# Antibody Fv variants against a Gordonvirus helix-turn-helix protein

Target, a helix-turn-helix DNA-binding domain protein from Gordonvirus: MGKSSPTKLQLKHIPNHKLLAIMHQFQEHSRNDTVHFSVLKLWLCPPIPEKLLLRKLQTLEDKRWIESYGPAGRLYRAVIR

Starting Fv: VH: QVQLQESGPGLVKPSETLSLTCTVSGFLVKDYSWHWVRQAPGKGLEWLGVIELRGNAVYNTPFTSRLTISVDTSKNQFSLKLSSVTAADTAVYYCARDSLHSLAHWGQGTLVTVSS VL: EIVLTQSPDFQSVTPKEKVTITCRASQSVSYDLHWYQQKPDQSPKLLIKHADELESGIPSRFSGSGSGTDFTLTINSLEAEDAATYYCQQSYSDTLTFGQGTKLEIK

A model of the two together, with the target as the first chain:
């Protein structure tokens, strides 16, 4: 990823629809209809600190926009279209 | 108001099956993953297993041959069955809701005693 | 299986003091480490999630830190109601494990 890193403020505002789109892309092609944390981390551009991704996932689960599968190794599924 | 409440017999004979139910209010049981955790008197917490949203269960290794966790969506409940119990299975049993792999909501716990 | 080892097993402390409890994992759990408080005859209560995120409704005197294998729960200015047993829990692997617990008493 060859560009300069975004500021902390820009990282806080990564759009929900971007994350959900990545989740849908990979979960629809997986055997288990889920996506692993490492795939989310890899495919978000620019890269996001792991703690910020976890906070974002927690927010989305609190909204019931995603499901988490525990403790099966950090697997998630988007449930909102 | 989220509430989880464990229920079932407080006394179970050795070699029989321990059966508990967790009744959930404030959430739909189908929307989350659910855990069972136990605590023997004076001891620490021991994770038993989880039932995931789509019906897959994962059990802690010592319990894989004896433990079944299931869901009844029509009653908004999930359940635990532990077969072939011994005195070592005497414990307080807790149900809990998964929240991004932490356990944020717990039932009150119910003591199950395994005794003749 | 990931083993969590807490230190100390027991600590008697004076109110208003700072208390530090550690949890060491046998292998890296990234940030997937959570802390619970359990008072006598009560259910465990989640305090800290994902190493350092304070659960809603928990007093700000509680904080968490660490990543990987070494984690710390800190109580800045202990209060009498903080007498309890504290557990760490990891969710990184296929099976959840808890630490053995740290009992705090008020002197």
């Amino acid at each position: 990823m060859g560009k300069s890193s975004p500021t902390k403020l820009q990282l806080k505002h990564i759009p929900n629809h971007k994350l959900l789109a990545i989740m849908h892309q990979f979960q629809e092609h997986s055997r288990n209809d889920t996506v692993h944390f490492s795939v989310l981390k890899l495919w978000l551009c620019p890269p996001i600190p792991e703690k910020l991704l976890l906070r974002k996932l927690q927010t989305l689960e609190d909204k019931r926009w995603i499901e988490s599968y525990g403790p099966a190794g950090r697997l998630y599924r988007a449930v909102i279209r | 108001q989220v509430q989880l409440q464990e229920s079932g017999p407080g006394l179970v004979k050795p070699s029989e099956t321990l059966s508990l139910t967790c009744t959930v209010s404030g959430f739909l049981v189908k929307d989350y993953s659910w855990h069972w955790v136990r605590q023997a008197p004076g001891k620490g917490l021991e994770w038993l297993g989880v039932i995931e949203l789509r019906g897959n269960a994962v059990y802690n290794t010592p319990f894989t041959s004896r433990l079944t966790i299931s869901v009844d969506t029509s009653k908004n409940q999930f359940s635990l069955k532990l077969s072939s119990v011994t005195a070592a299975d005497t414990a307080v049993y807790y149900c809990a809701r998964d929240s991004l792999h932490s356990l944020a909501h717990w039932g009150q716990g119910t003591l199950v005693t395994v005794s003749s | 299986e990931i083993v969590l080892t807490q230190s100390p097993d027991f600590q008697s402390v004076t109110p208003k003091e700072k208390v530090t409890i550690t949890c060491r994992a046998s292998q890296s759990v990234s940030y997937d480490l959570h802390w619970y408080q359990q008072k006598p005859d009560q259910s465990p209560k989640l305090l800290i999630k994902h190493a350092d995120e304070l659960e809603s409704g928990i007093p700000s005197r509680f904080s968490g830190s660490g990543s990987g294998t070494d984690f710390t729960l800190t109580i800045n200015s202990l209060e009498a109601e903080d007498a309890a047993t504290y557990y760490c829990q990891q969710s990184y692997s296929d099976t959840l494990t808890f630490g053995q617990g740290t009992k705090l008493e008020i002197k």

The site comprised a helical face from target E50 to D62, a stretch of strands and loops from R64 to R77, and a loop around N32. Binder residues are marked heavy or light and numbered sequentially along each chain. All structures and binding outcomes here were computed, and none came from an assay.

## Light CDR-L3 and heavy CDR-H2

Step 1 made light D94H in CDR-L3, where the aspartate grazed target P71 and A72. On a quick pass, the substitution seemed neutral for predicted binding. The histidine rested against target A72, apparently to little effect, and the starting design remained the current lead.

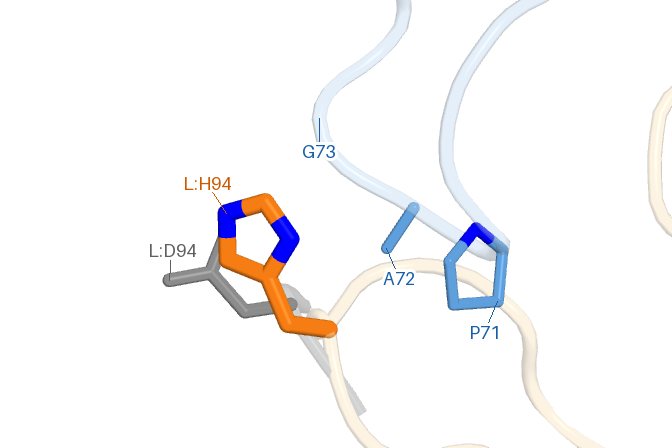
Light D94H near target P71, A72 and G73, with the old side chain gray, the new one orange and target residues blue. The close-ups each come from a single predicted structure, whose polar contacts are dashed; the text follows the consensus of the predictions, so the two can differ.

Step 2 made heavy L53D in CDR-H2, replacing a leucine that lay against target E67 and Y69. When it was introduced, predicted binding declined sharply. No reliable pose emerged, but a carboxylate here would plausibly sacrifice hydrophobic contact and repel target E67.

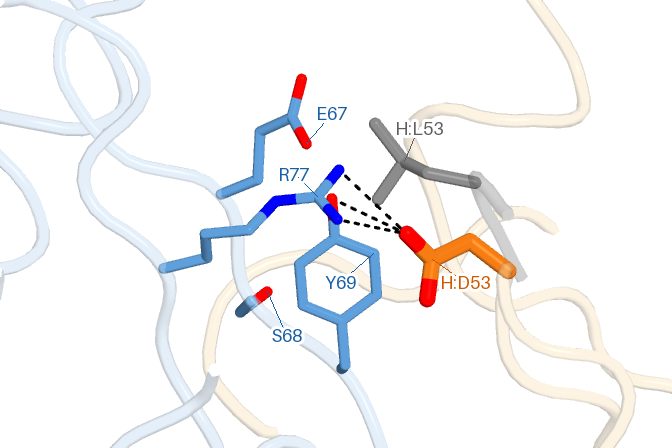
Heavy L53D near target E67, S68, Y69 and R77.

## The target helix and neighboring strand

Step 3 made light E53D in CDR-L2, where the glutamate only brushed target R55. The binder bearing it far outperformed the current lead in prediction and took its place. The aspartate lay against target R55 and formed salt bridges with it and K51, while light D52 also paired with R55. The charge was unchanged, so the shorter side chain probably fitted this basic patch better.

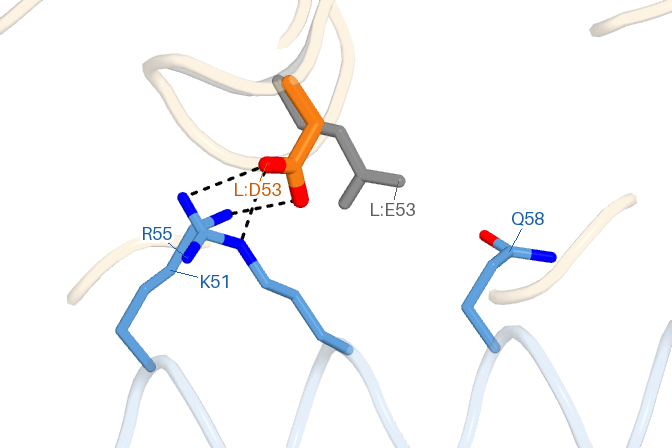
Light E53D near target K51, R55 and Q58.

Step 4 made heavy H101T in CDR-H3. The histidine contacted target S68 and Y69 and hydrogen-bonded to the Y69 backbone. For this variant, modelled binding deteriorated greatly. The complex could not be placed with confidence; a short, branched threonine may have lacked the reach needed here.

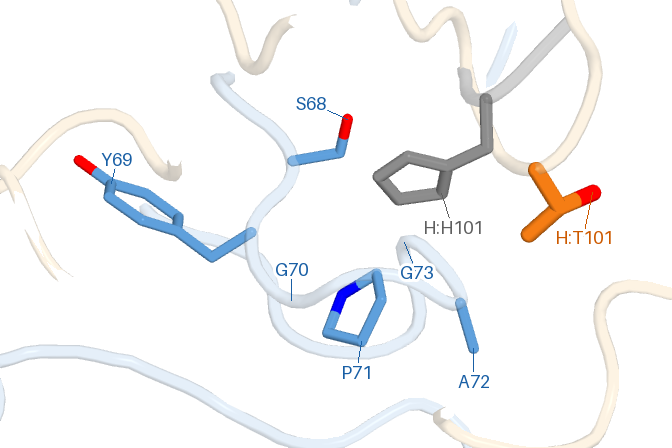
Heavy H101T beside target S68 through G73.

Step 5 made light S30D in CDR-L1, where the serine hydrogen-bonded to target E50 and R74. It was predicted to be a major setback. There was no trustworthy structure to inspect, though repulsion between the aspartate and target E50 was a reasonable explanation.

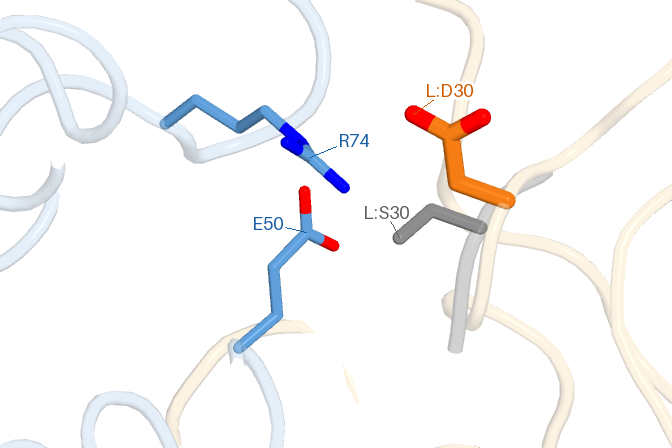
Light S30D near target E50 and R74.

Step 6 made heavy S99T in CDR-H3, at a serine hydrogen-bonded to target Q58. At first look, it seemed to hurt predicted binding badly. The pose was unresolved. Since threonine retains a hydroxyl, its extra methyl group may have crowded the site or altered the loop.

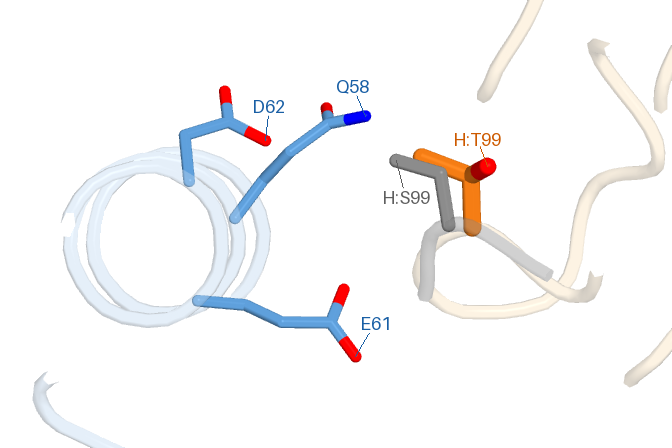
Heavy S99T near target Q58, E61 and D62.

## Heavy CDR-H2 and the light loops

Step 7 made heavy R54S. This CDR-H2 arginine leaned on target Y69 and hydrogen-bonded to it and to the N32 backbone, while sitting near the like-charged target R77. With serine introduced, computed binding fell steeply. Serine scarcely reached target Y69, suggesting that arginine's contacts outweighed any repulsion.

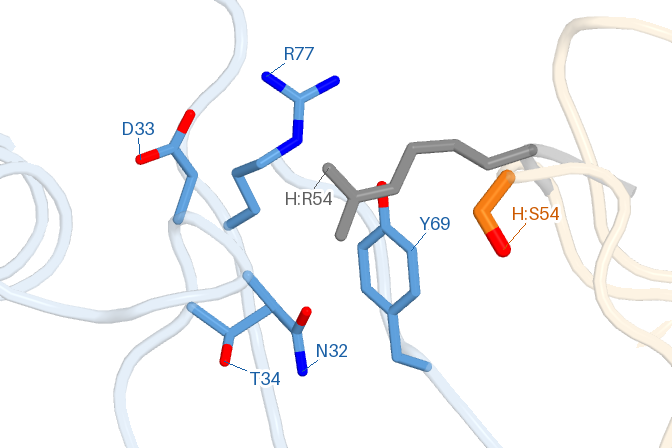
Heavy R54S near target N32, Y69 and R77.

Step 8 made heavy V58Y/light H50Y. The CDR-H2 valine touched target P71, and the CDR-L2 histidine hydrogen-bonded through its backbone to target K51. The binder bearing both was predicted to outperform the current lead, and both were carried forward. Heavy Y58 covered target G70 and P71, while light Y50 kept the backbone bond and settled against target L54 and Q58. Heavy S99 also switched its hydrogen bond from target Q58 to E61. The larger rings probably buried more surface, but neither substitution could be credited alone.

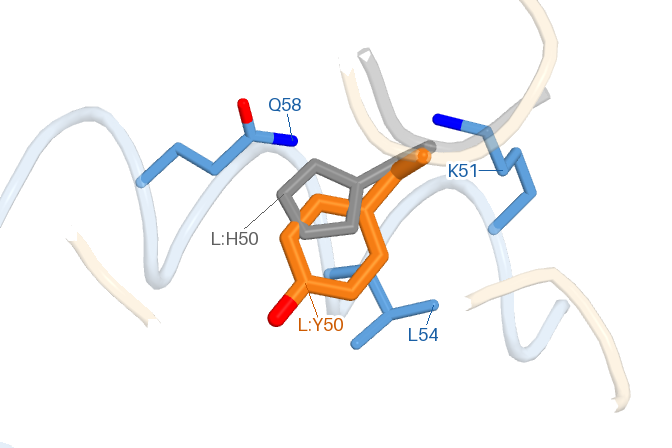
Light H50Y near target K51, L54 and Q58.

Step 9 made light Y92N in CDR-L3, where the tyrosine then had only glancing contact with target A72 and G73. The prediction made it a wash, and it was not kept. Asparagine was similarly detached, so the ring apparently contributed little in this lead.

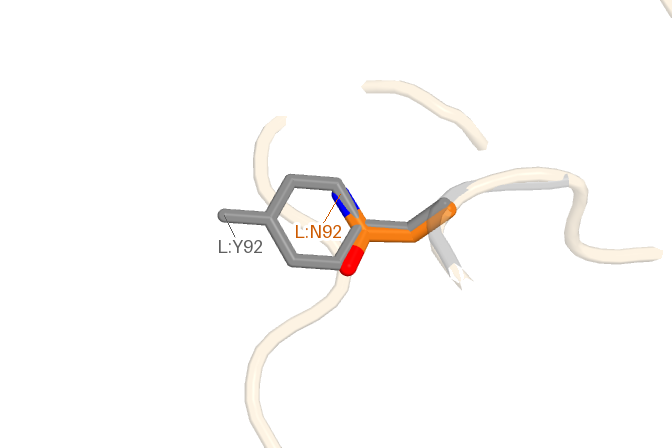
Light Y92N, with no target residue close enough to be drawn.

## Across the heavy loops

Step 10 made heavy S99T in the updated lead, where the serine hydrogen-bonded to target E61. On a quick pass, it seemed to hurt predicted binding severely. Threonine lost that bond and hardly met E61. Heavy H101 also left target P71, and light D53 lost its salt bridge to target K51. As in step 6, branching seemed poorly accommodated.

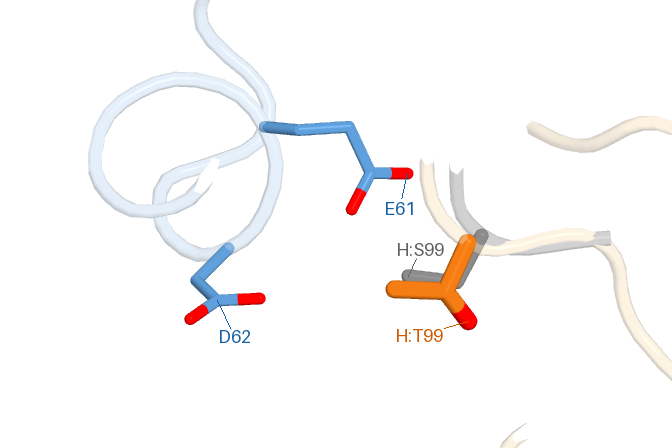
Heavy S99T near target E61 and D62.

Step 11 made heavy R54N, at the arginine that engaged target Y69 and the N32 backbone. When it entered the current lead, predicted binding declined. Asparagine still lay against target Y69 but lost the hydrogen bonds. The retained packing may explain why the penalty was milder than with serine, although the leads differed.

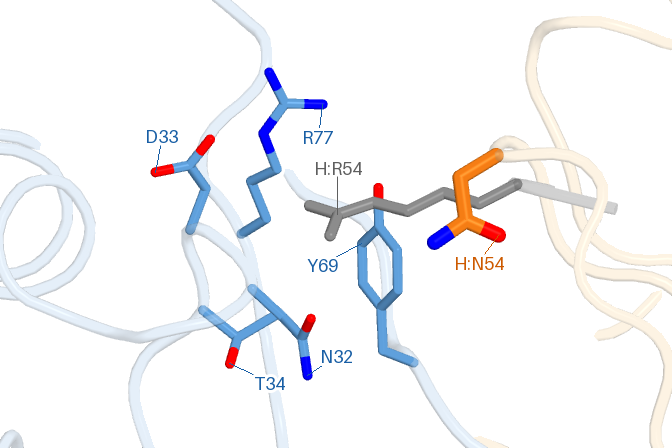
Heavy R54N near target N32, Y69 and R77.

Step 12 made heavy Y32E in CDR-H1, where the ring rested on target R64. The binder bearing it fell far short of the current lead in prediction. No dependable pose was obtained. Although glutamate could in principle pair with arginine, it probably could not replace the ring's packing or its support of the loop.

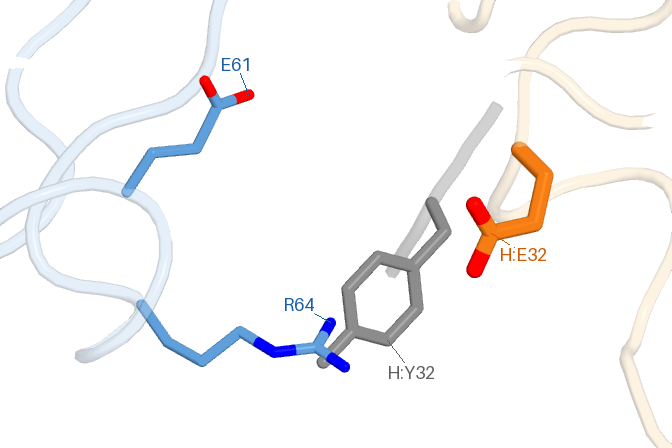
Heavy Y32E near target E61 and R64.

## The target loop around P71

Step 13 made heavy D98R in CDR-H3, where the aspartate skimmed target E61 and S68. For this variant, modelled binding improved greatly, and it became the current lead. Arginine hydrogen-bonded to the target S68 side chain and the backbone of S68, G70 and P71, and lay along A72 and G73. Heavy S99 returned to target Q58, while heavy Y32 lost contact with target R64. The likely gain came from a long hydrogen-bond donor reaching the loop's carbonyls, perhaps helped by removing an acid near target E61.

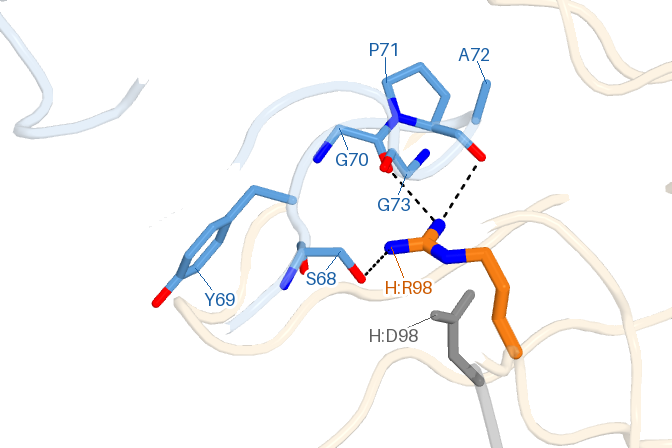
Heavy D98R beside target S68 through G73.

Step 14 made heavy E52D in CDR-H2. The glutamate touched target Y69 and hydrogen-bonded to the G70 backbone. The substitution was likely a wash for computed binding and was not retained. Aspartate made the same contacts, suggesting that either length served.

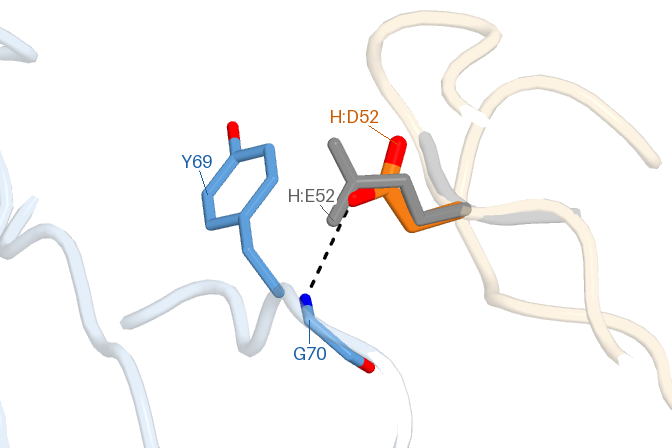
Heavy E52D near target Y69 and G70.

Step 15 made heavy H101Q. By then the histidine lay against target G73 and R74, hydrogen-bonding to the G73 backbone and to Y76. At first look, the substitution seemed neutral in prediction, and histidine stayed. Glutamine kept the G73 packing and the Y76 bond, though heavy R98 lost its bonds to target S68. Glutamine may have offered polar reach that threonine lacked in the earlier lead.

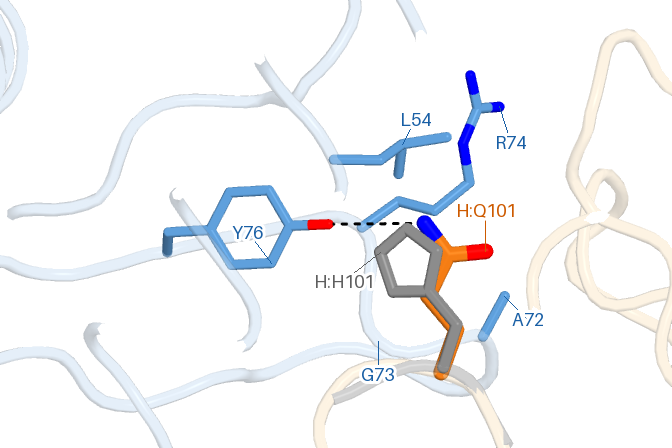
Heavy H101Q near target G73, R74 and Y76.

## The basic patch on the helix

Step 16 made light D53Y, replacing the aspartate that paired with target K51 and R55 and rested on R55. When it was introduced, predicted binding held steady, and the current lead was unchanged. Tyrosine gave up the salt bridges but stayed against target R55, and light K49 gained contact with target Q58. Close packing on R55 may therefore have mattered as much as charge.

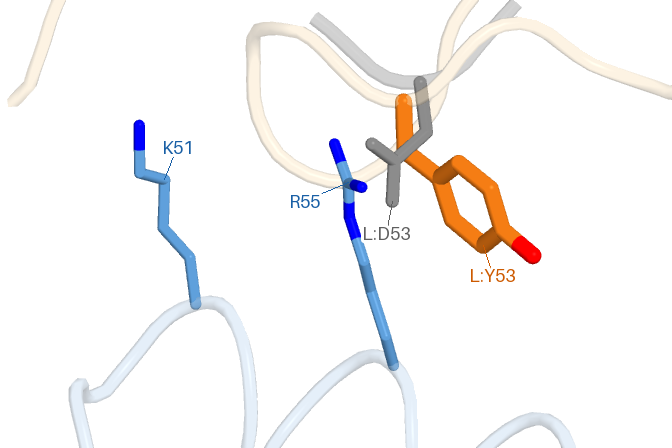
Light D53Y near target K51 and R55.

## The whole interface

The best design carried heavy V58Y/D98R and light H50Y/E53D. It was predicted to bind far better than the start, with a confidently modelled interface.

Its sequence: VH: QVQLQESGPGLVKPSETLSLTCTVSGFLVKDYSWHWVRQAPGKGLEWLGVIELRGNAYYNTPFTSRLTISVDTSKNQFSLKLSSVTAADTAVYYCARRSLHSLAHWGQGTLVTVSS VL: EIVLTQSPDFQSVTPKEKVTITCRASQSVSYDLHWYQQKPDQSPKLLIKYADDLESGIPSRFSGSGSGTDFTLTINSLEAEDAATYYCQQSYSDTLTFGQGTKLEIK

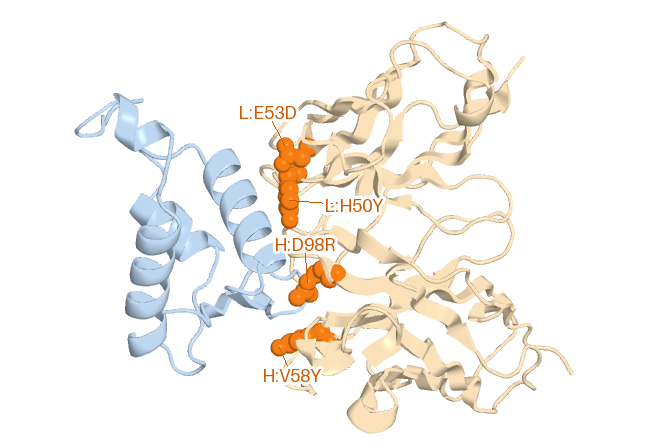
The whole final complex, with the target pale blue, the binder pale orange and side chains that differ from the start as orange spheres.

Along target S68 to G73, the predictions favored a long donor able to reach the backbone, supplied by arginine at heavy 98. Around target Y69, they favored hydrophobic leucine at heavy 53 and arginine at heavy 54. On the helix, they preferred small serines at heavy 99 and light 30, and a residue at light 53 that sat closely against target R55, either aspartate or tyrosine. Tyrosines at heavy 58 and light 50 were favored as a pair.

There was latitude for either acid at heavy 52, for histidine or glutamine at heavy 101, and for the substitutions tried at light 92 and 94. The predictions argued against placing acids opposite target E50 or E67, replacing the heavy Y32 ring with glutamate, shortening heavy R54, and putting branched threonine at heavy 99 or 101.